A tryptophan shows its broad ring on a helix of phytoene synthase from Sphingomonadales, among greasy and charged neighbours. This enzyme is our target, and the binder is a nanobody, numbered sequentially along its chain. All structures and binding outcomes here are computed, not measured.

Target: MQNLPREDIDCLSPPERLALAYATRRGRAAWEAFFLFERRLAETARPGREPLMIQLRLAWWRDRLAEPVERWPVSEPTLARLHAWGEHRSHLSSLVDGWEASVVGEDGGAALSSARVNAFAALAALLGETSLDDVRRAAQDLVSPSEATARSPRLSRAMRPLAVLRALAVRSAQGRPATPLADMAHVIRIGILGR

Starting binder: QVQLQESGGGLEQPGGSLRLSCATSGVLSELIFIGWYRQAPGKQRELVATFISEDKTYYADFVEGRFTISRDNAKNTVYLQMNGLRPEDTAVYYCHADAWSRSRGRNVDYWGQGTQVTVSS

This is the structural model for those sequences.
């Protein structure tokens, strides 16, 4: 049985690492896989890379998500983590499409934003959530934090990482000068209360 | 870390052939994207041919069927067979790999030092 290395988690952004601290034990693998996959796609499509190679690499990810997991290369570390998504992995293909649209289609990121909202909803369903409206609203606030309402949606314990991400994004969009202590206190409150 | 070392460049006549080799320091079968770029004097580096999966390849349009990329995983070596050489193929040819670095949390582009191919006019 292969242990997944901690180095992958250490490379996540500070907000993602903080949010991950609030994942439930049962949901942690799926949250880890999601954050690492988003980072893999962002790095694949990062500015300054050759557009043709971006498209070829995105197509590789699209093909992997569409094929049976038994065919996945066993040594690829992001795919190893994506086993946690199981049958729900098909919902991640729209993230690949969203990145391609932002780079080649010049759609301003609209498809990627919609794909991220849908991916959070899929993750919620994977984690056993039956009502997804609050998840979608929180994810929409995360991708468009300047348009977020004052009241945060109520999220279950399984979706606390999303509540944390939303809270940090909204505070940043309000122009608040971030201090580590004030951000820490706010995140702790969100982690306890779920909103 | 992936180290790449090219060999097999040289001077050739139009219509001639060369075979480039790229030795890798890691396990070649674990590299998803590995292939060849070239850079002519005063021009930007351009993709020539690359693996895009274990069994799928991509060739730039200017190759026009003249070059073939292949790999030998047991020897950790990638090859570019170059046939029908033209003066326009004169360039430094670079082996390139795109590999995920767990310690850096990002894709890293690895480049060899390059090997000169010169096709006389």
């Amino acid at each position: 049985m292969q242990n997944l290395p901690r180095e992958d988690i250490d490379c996540l952004s500070p907000p993602e690492r903080l949010a991950l601290a609030y994942a439930t034990r049962r949901g942690r693998a799926a949250w880890e896989a999601f954050f690492l996959f988003e980072r893999r796609l962002a790095e694949t499509a990062r500015p300054g890379r050759e557009p043709l190679m971006i498209q070829l690499r995105l197509a590789w990810w699209r093909d992997r998500l569409a094929e049976p997991v038994e065919r996945w290369p066993v040594s690829e570390p992001t795919l190893a983590r994506l086993h946690a998504w199981g049958e729900h992995r098909s919902h991640l293909s729209s993230l690949v499409d969203g990145w391609e649209a932002s780079v080649v289609g010049e759609d301003g990121g609209a498809a990627l934003s919609s794909a991220r909202v849908n991916a959070f909803a899929a993750l919620a369903a994977l984690l056993g959530e039956t009502s997804l409206d609050d998840v979608r609203r929180a994810a929409q606030d995360l991708v468009s934090p300047s348009e977020a309402t004052a009241r945060s949606p109520r999220l279950s314990r399984a979706m606390r990482p999303l509540a944390v991400l939303r809270a940090l994004a909204v505070r940043s969009a309000q122009g608040r000068p971030a201090t580590p202590l004030a951000d820490m206190a706010h995140v702790i409150r969100i982690g306890i209360l779920g909103r | 870390q992936v180290q790449l070392q090219e060999s097999g460049g040289g001077l050739e006549q139009p219509g001639g052939s060369l075979r480039l080799s790229c030795a890798t320091s890691g396990v070649l079968s674990e590299l998803i994207f590995i292939g060849w770029y070239r850079q002519a004097p005063g021009k930007q580096r351009e993709l020539v041919a690359t693996f895009i999966s274990e069994d799928k390849t991509y060739y730039a349009d200017f190759v026009e069927g003249r070059f073939t990329i292949s790999r030998d995983n047991a020897k950790n070596t990638v090859y570019l067979q170059m046939n029908g050489l033209r003066p326009e193929d004169t360039a430094v040819y670079y082996c390139h790999a795109d590999a995920w670095s767990r310690s850096r949390g990002r894709n890293v582009d690895y480049w060899g030092q390059g090997t000169q191919v010169t096709v006389s006019s």

The first trial, I32M, changes a CDR1 isoleucine that rests on that tryptophan, the target's W60. Is the variant predicted to bind more tightly than the starting design? Yes, and it becomes the running best. Methionine reaches target R57 as well as W60, and the binder shifts, bringing its E30 against the target loop at P73 and V74 while giving up some contacts elsewhere. A longer, unbranched side chain probably suits this new seating.

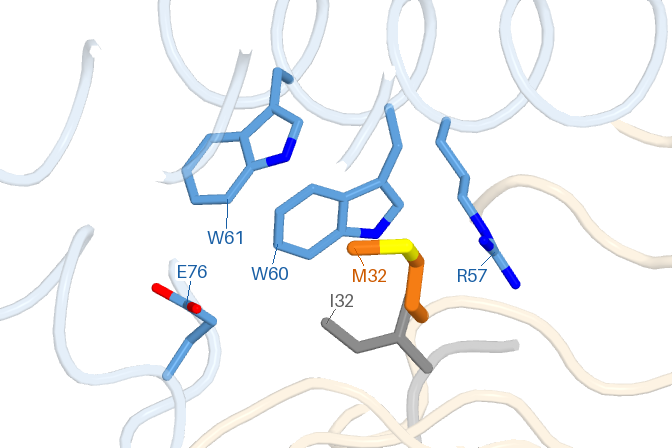
I32M near target R57, W60, W61 and E76, with the old side chain gray, the new one orange and target residues blue. Dashes in these pictures mark polar contacts in a single prediction; the text counts only contacts that most of the models share.

In CDR2, the binder's I52 leans on target L56. True or false: I52L weakens predicted binding? False; it barely shifts, and isoleucine stays. Leucine meets the same partner, so either shape seems to serve.

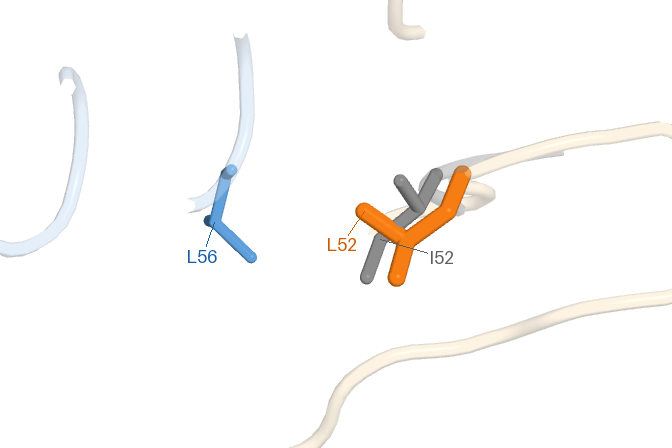
I52L beside target L56.

The binder's E30 lies along target P73 and V74, hydrogen bonding to the V74 backbone and to S75, while its S53 grazes target R64. Weaker or stronger in the model: the binder with E30V and S53T? Much weaker. Valine keeps only P73, threonine brushes W60 and R64, and the pose moves, pulling the binder's M32 off R57. That displacement may be the cost, but neither mutation can be blamed alone.

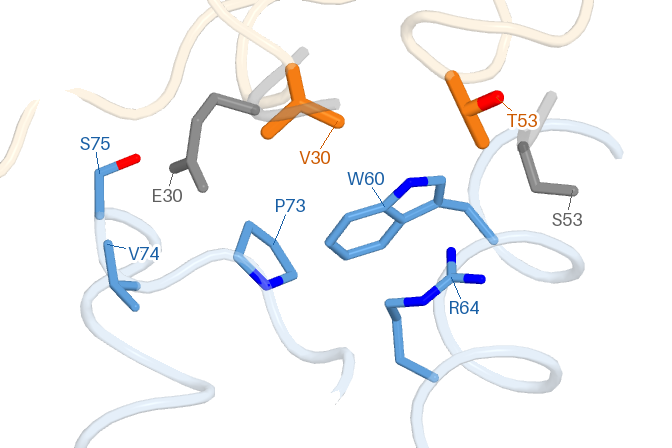
E30V and S53T with target W60, R64, P73, V74 and S75.

The binder's F33 covers target M53, L56 and R57, and its W100, in CDR3, sits against target R40 and P77. Does the F33L, W100Y variant look set to hold on more tightly? Seemingly yes, and both mutations carry forward. Leucine touches only R57, while tyrosine keeps R40 and P77. The binder's M32 now reaches target W61, and its I52 reaches A59. Smaller side chains may let these neighbours settle closer, though the pair shares the credit.

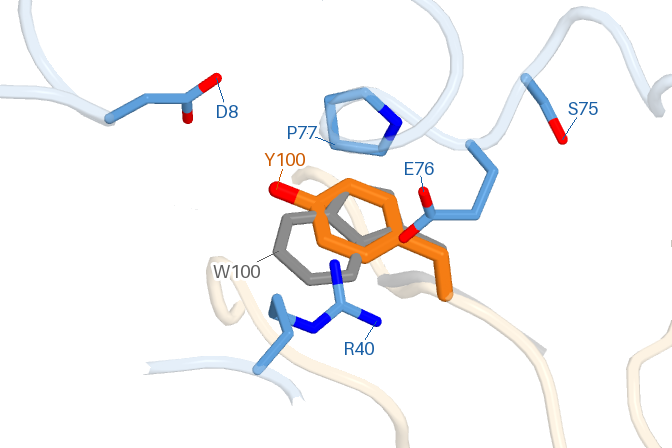
W100Y with target D8, R40, S75, E76 and P77.

Target R57 now has the binder's L33 against it and forms a salt bridge with the binder's D98. Are L33R and D98R tolerated without loss of predicted affinity? No, the loss is large, and the model finds no reliable placement for the binder. Putting positive charges beside an arginine, while removing an acidic partner, plausibly causes repulsion.

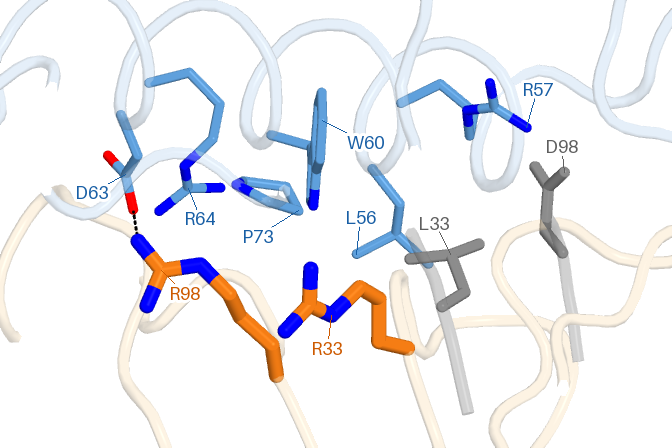
L33R and D98R with target L56, R57, W60, D63, R64 and P73.

L33K and Y100N replace the binder's leucine at target R57 and its ring at R40 and P77. Is this variant expected to bind more tightly than the running best? No; binding is far weaker, and how the chains meet is uncertain. Lysine could repel R57, and asparagine offers little surface to replace a ring; either could matter.

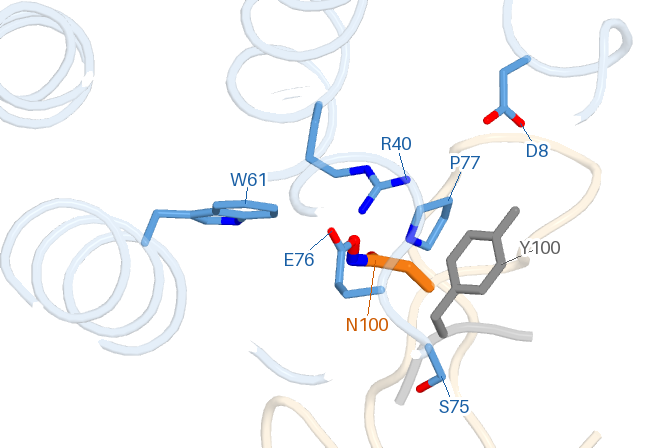
Y100N with target D8, R40, W61, S75, E76 and P77.

The binder's A99, in CDR3, has no lasting contact with the target. True or false: A99G makes a weaker binder in the calculation? False; little changes, and alanine is kept. Glycine makes no steady contact either, so the methyl group appears dispensable.

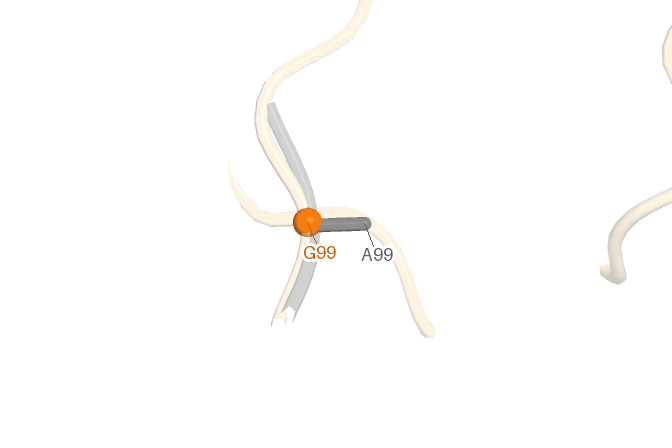
A99G, with no target residue close enough to draw.

The binder's I52 nestles among target L56, A59 and W60, and Y100 still meets target R40 and P77. Weaker or stronger, by prediction, with I52V and Y100V? Weaker. The valine at 52 loses L56, and the one at 100 trades both partners for target E76. The binder's L33 also slips from R57 to L56. One or both valines are probably too short for the job.

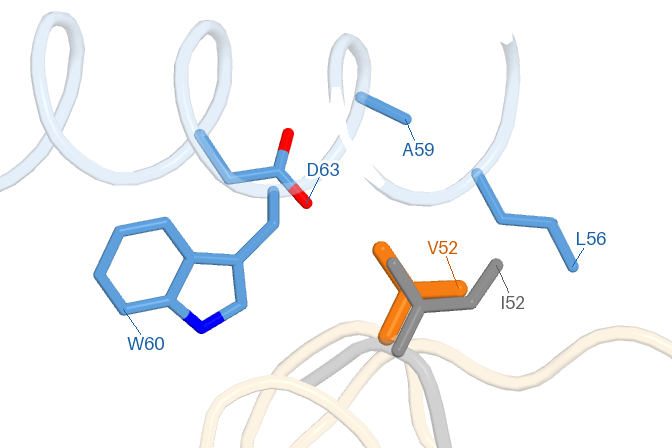
I52V with target L56, A59, W60 and D63.

E30Q and S53D alter the binder's glutamate on the target's P73 to S75 loop and its serine at the edge of target D63 and R64. Does the modelled grip tighten? Seemingly not; it loosens. Glutamine preserves the hydrogen bonds to the loop. Aspartate forms a salt bridge with R64 but also sits near the target's acidic D63 and E67. That repulsion is a plausible cause, although it is not tested alone.

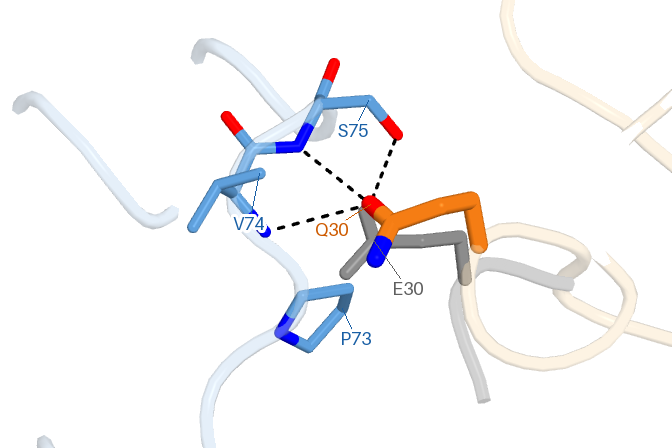
E30Q with target P73, V74 and S75.

L33E puts an acid in place of the binder's leucine against target R57. Is it tolerated without loss of computed affinity? No, affinity falls sharply. Glutamate pairs with target R49 instead and touches M53, while the binder shifts and its E30 loses contacts with P73 and V74. Even an opposite charge fares badly here, which suggests that this position needs a nonpolar side chain against the stem of R57.

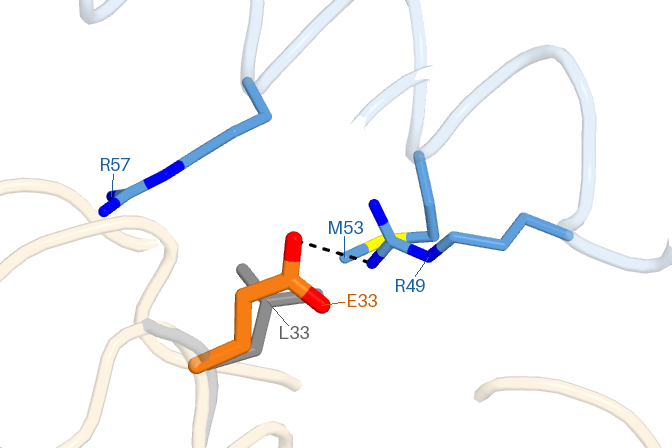
L33E with target R49, M53 and R57, the old binder laid onto the new pose.

The binder's M32 spans target R57, W60 and W61, with L33 next door on R57. With M32I and L33F, which restore the starting residues, is tighter binding predicted? No; it is far weaker. Isoleucine reaches only W60, while phenylalanine spreads over M53, L56, R57 and W60. The pose shifts, and the binder's E30 loses P73 and V74. The broad contact of the ring apparently cannot make up for the changed seating.

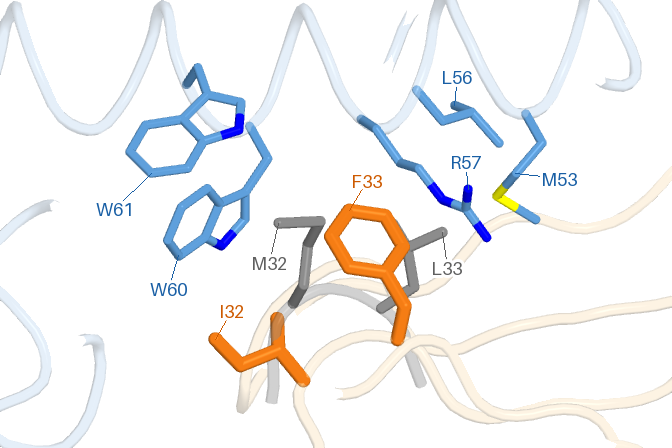
L33F and M32I with target M53, L56, R57, W60 and W61.

Besides L33 on target R57, the binder has N107 in CDR3, hydrogen bonded to target R40. True or false: L33I with N107A lowers predicted affinity? True, it drops. Isoleucine touches L56 and R57, but alanine cannot make the hydrogen bond and only skims R57. The binder's Y100 also loses R40, and its M32 loses W61. Letting go of R40 may explain the drop, as may the altered branching at 33.

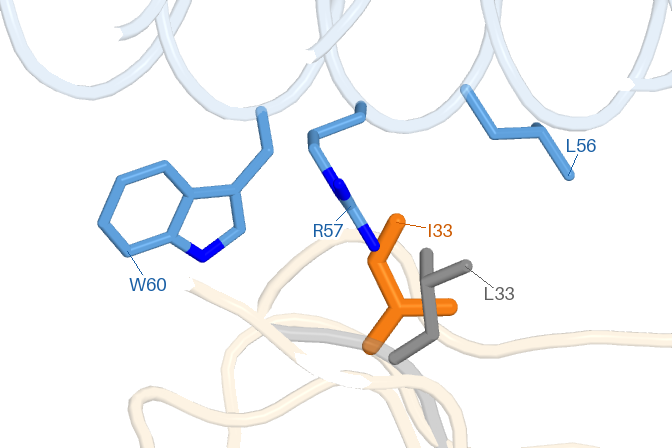
L33I with target L56, R57 and W60.

In CDR2, the binder's S53 lies at the fringe of target D63 and R64, and its K56 forms a salt bridge with D63. Weaker or stronger in the model: the binder with S53G and K56R? Stronger, and both join the running best. Arginine keeps the bridge, and glycine lightly brushes W60 and R64. The contacts do not explain the gain. Arginine may pair better with the acid, or glycine may ease the turn of the loop.

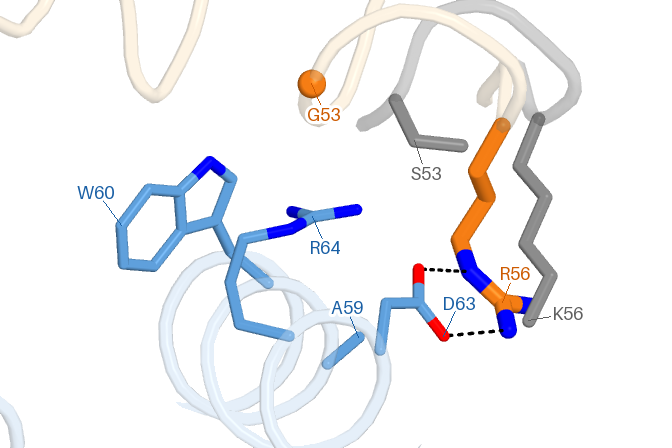
K56R and S53G with target A59, W60, D63 and R64.

The binder's L31 just skims target W60, and its D98 pairs with target R57. Should the L31E, D98E variant hold on more tightly? Seemingly not; its predicted grip loosens. Both glutamates form salt bridges with R57, with E31 also resting on W60 and E98 reaching R49. But the binder shifts, and its E30 loses backbone hydrogen bonds to target V74 and S75. The added bridges seem not to repay the rearrangement.

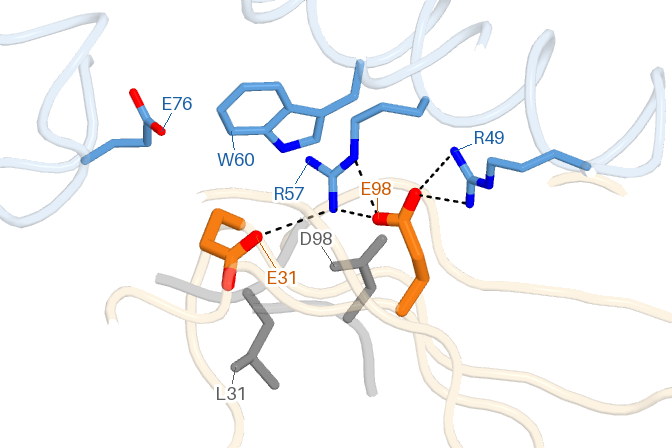
D98E and L31E with target R49, R57, W60 and E76.

The binder's E30 hydrogen bonds to the target loop at V74 and S75, and its D55 forms a salt bridge with target R71. Are E30I and D55K tolerated without loss of predicted affinity? Yes, it is about unchanged, and the running best stands. Isoleucine only grazes P73 and S75, and lysine finds no steady partner. The binder's I52 touches target A59 and its R106 touches E43, perhaps compensating. The lost polar contacts thus look dispensable here, which cautions against blaming earlier declines on E30 alone.

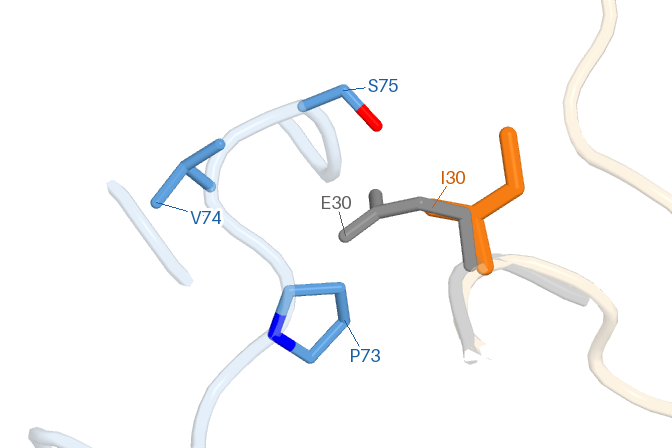
E30I with target P73, V74 and S75.

The best design overall carries I32M, F33L, S53G, K56R and W100Y. It is predicted to bind far better than the start, with a confidently modelled interface.

Final binder: QVQLQESGGGLEQPGGSLRLSCATSGVLSELMLIGWYRQAPGKQRELVATFIGEDRTYYADFVEGRFTISRDNAKNTVYLQMNGLRPEDTAVYYCHADAYSRSRGRNVDYWGQGTQVTVSS

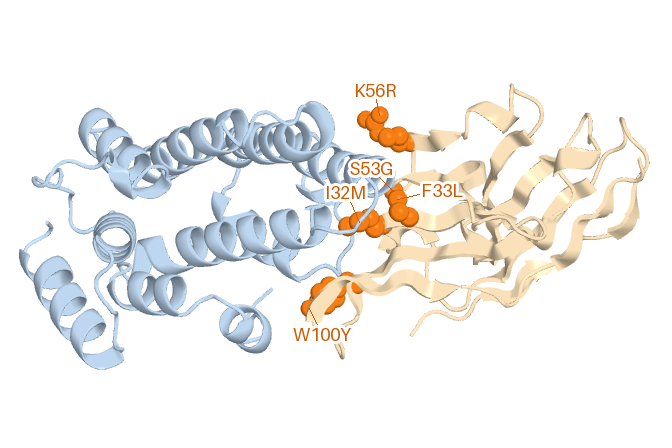
The final complex, with the target pale blue, the binder pale orange and side chains that differ from the start as orange spheres.

What does this target want? The predictions favor nonpolar side chains along its central helix: a flexible methionine at binder position 32 for target R57, W60 and W61, leucine at 33 against R57, and isoleucine or leucine at 52 for target L56. The binder's Y58 adds cover over target L52 and L56.

Around that core, the favored design offers target R40 an aromatic ring at binder position 100 and a hydrogen bond from 107. It pairs target R57 with aspartates at 98 and 109, and target D63 with arginine at 56, accompanied by glycine at 53. Binder positions 30, 55 and 99 seem more forgiving.

The predictions argue against charge of either sign at binder position 33 and, less directly, against small side chains at 100 or an acid at 53. They also warn against adding salt bridges at the price of moving CDR1 from its seat.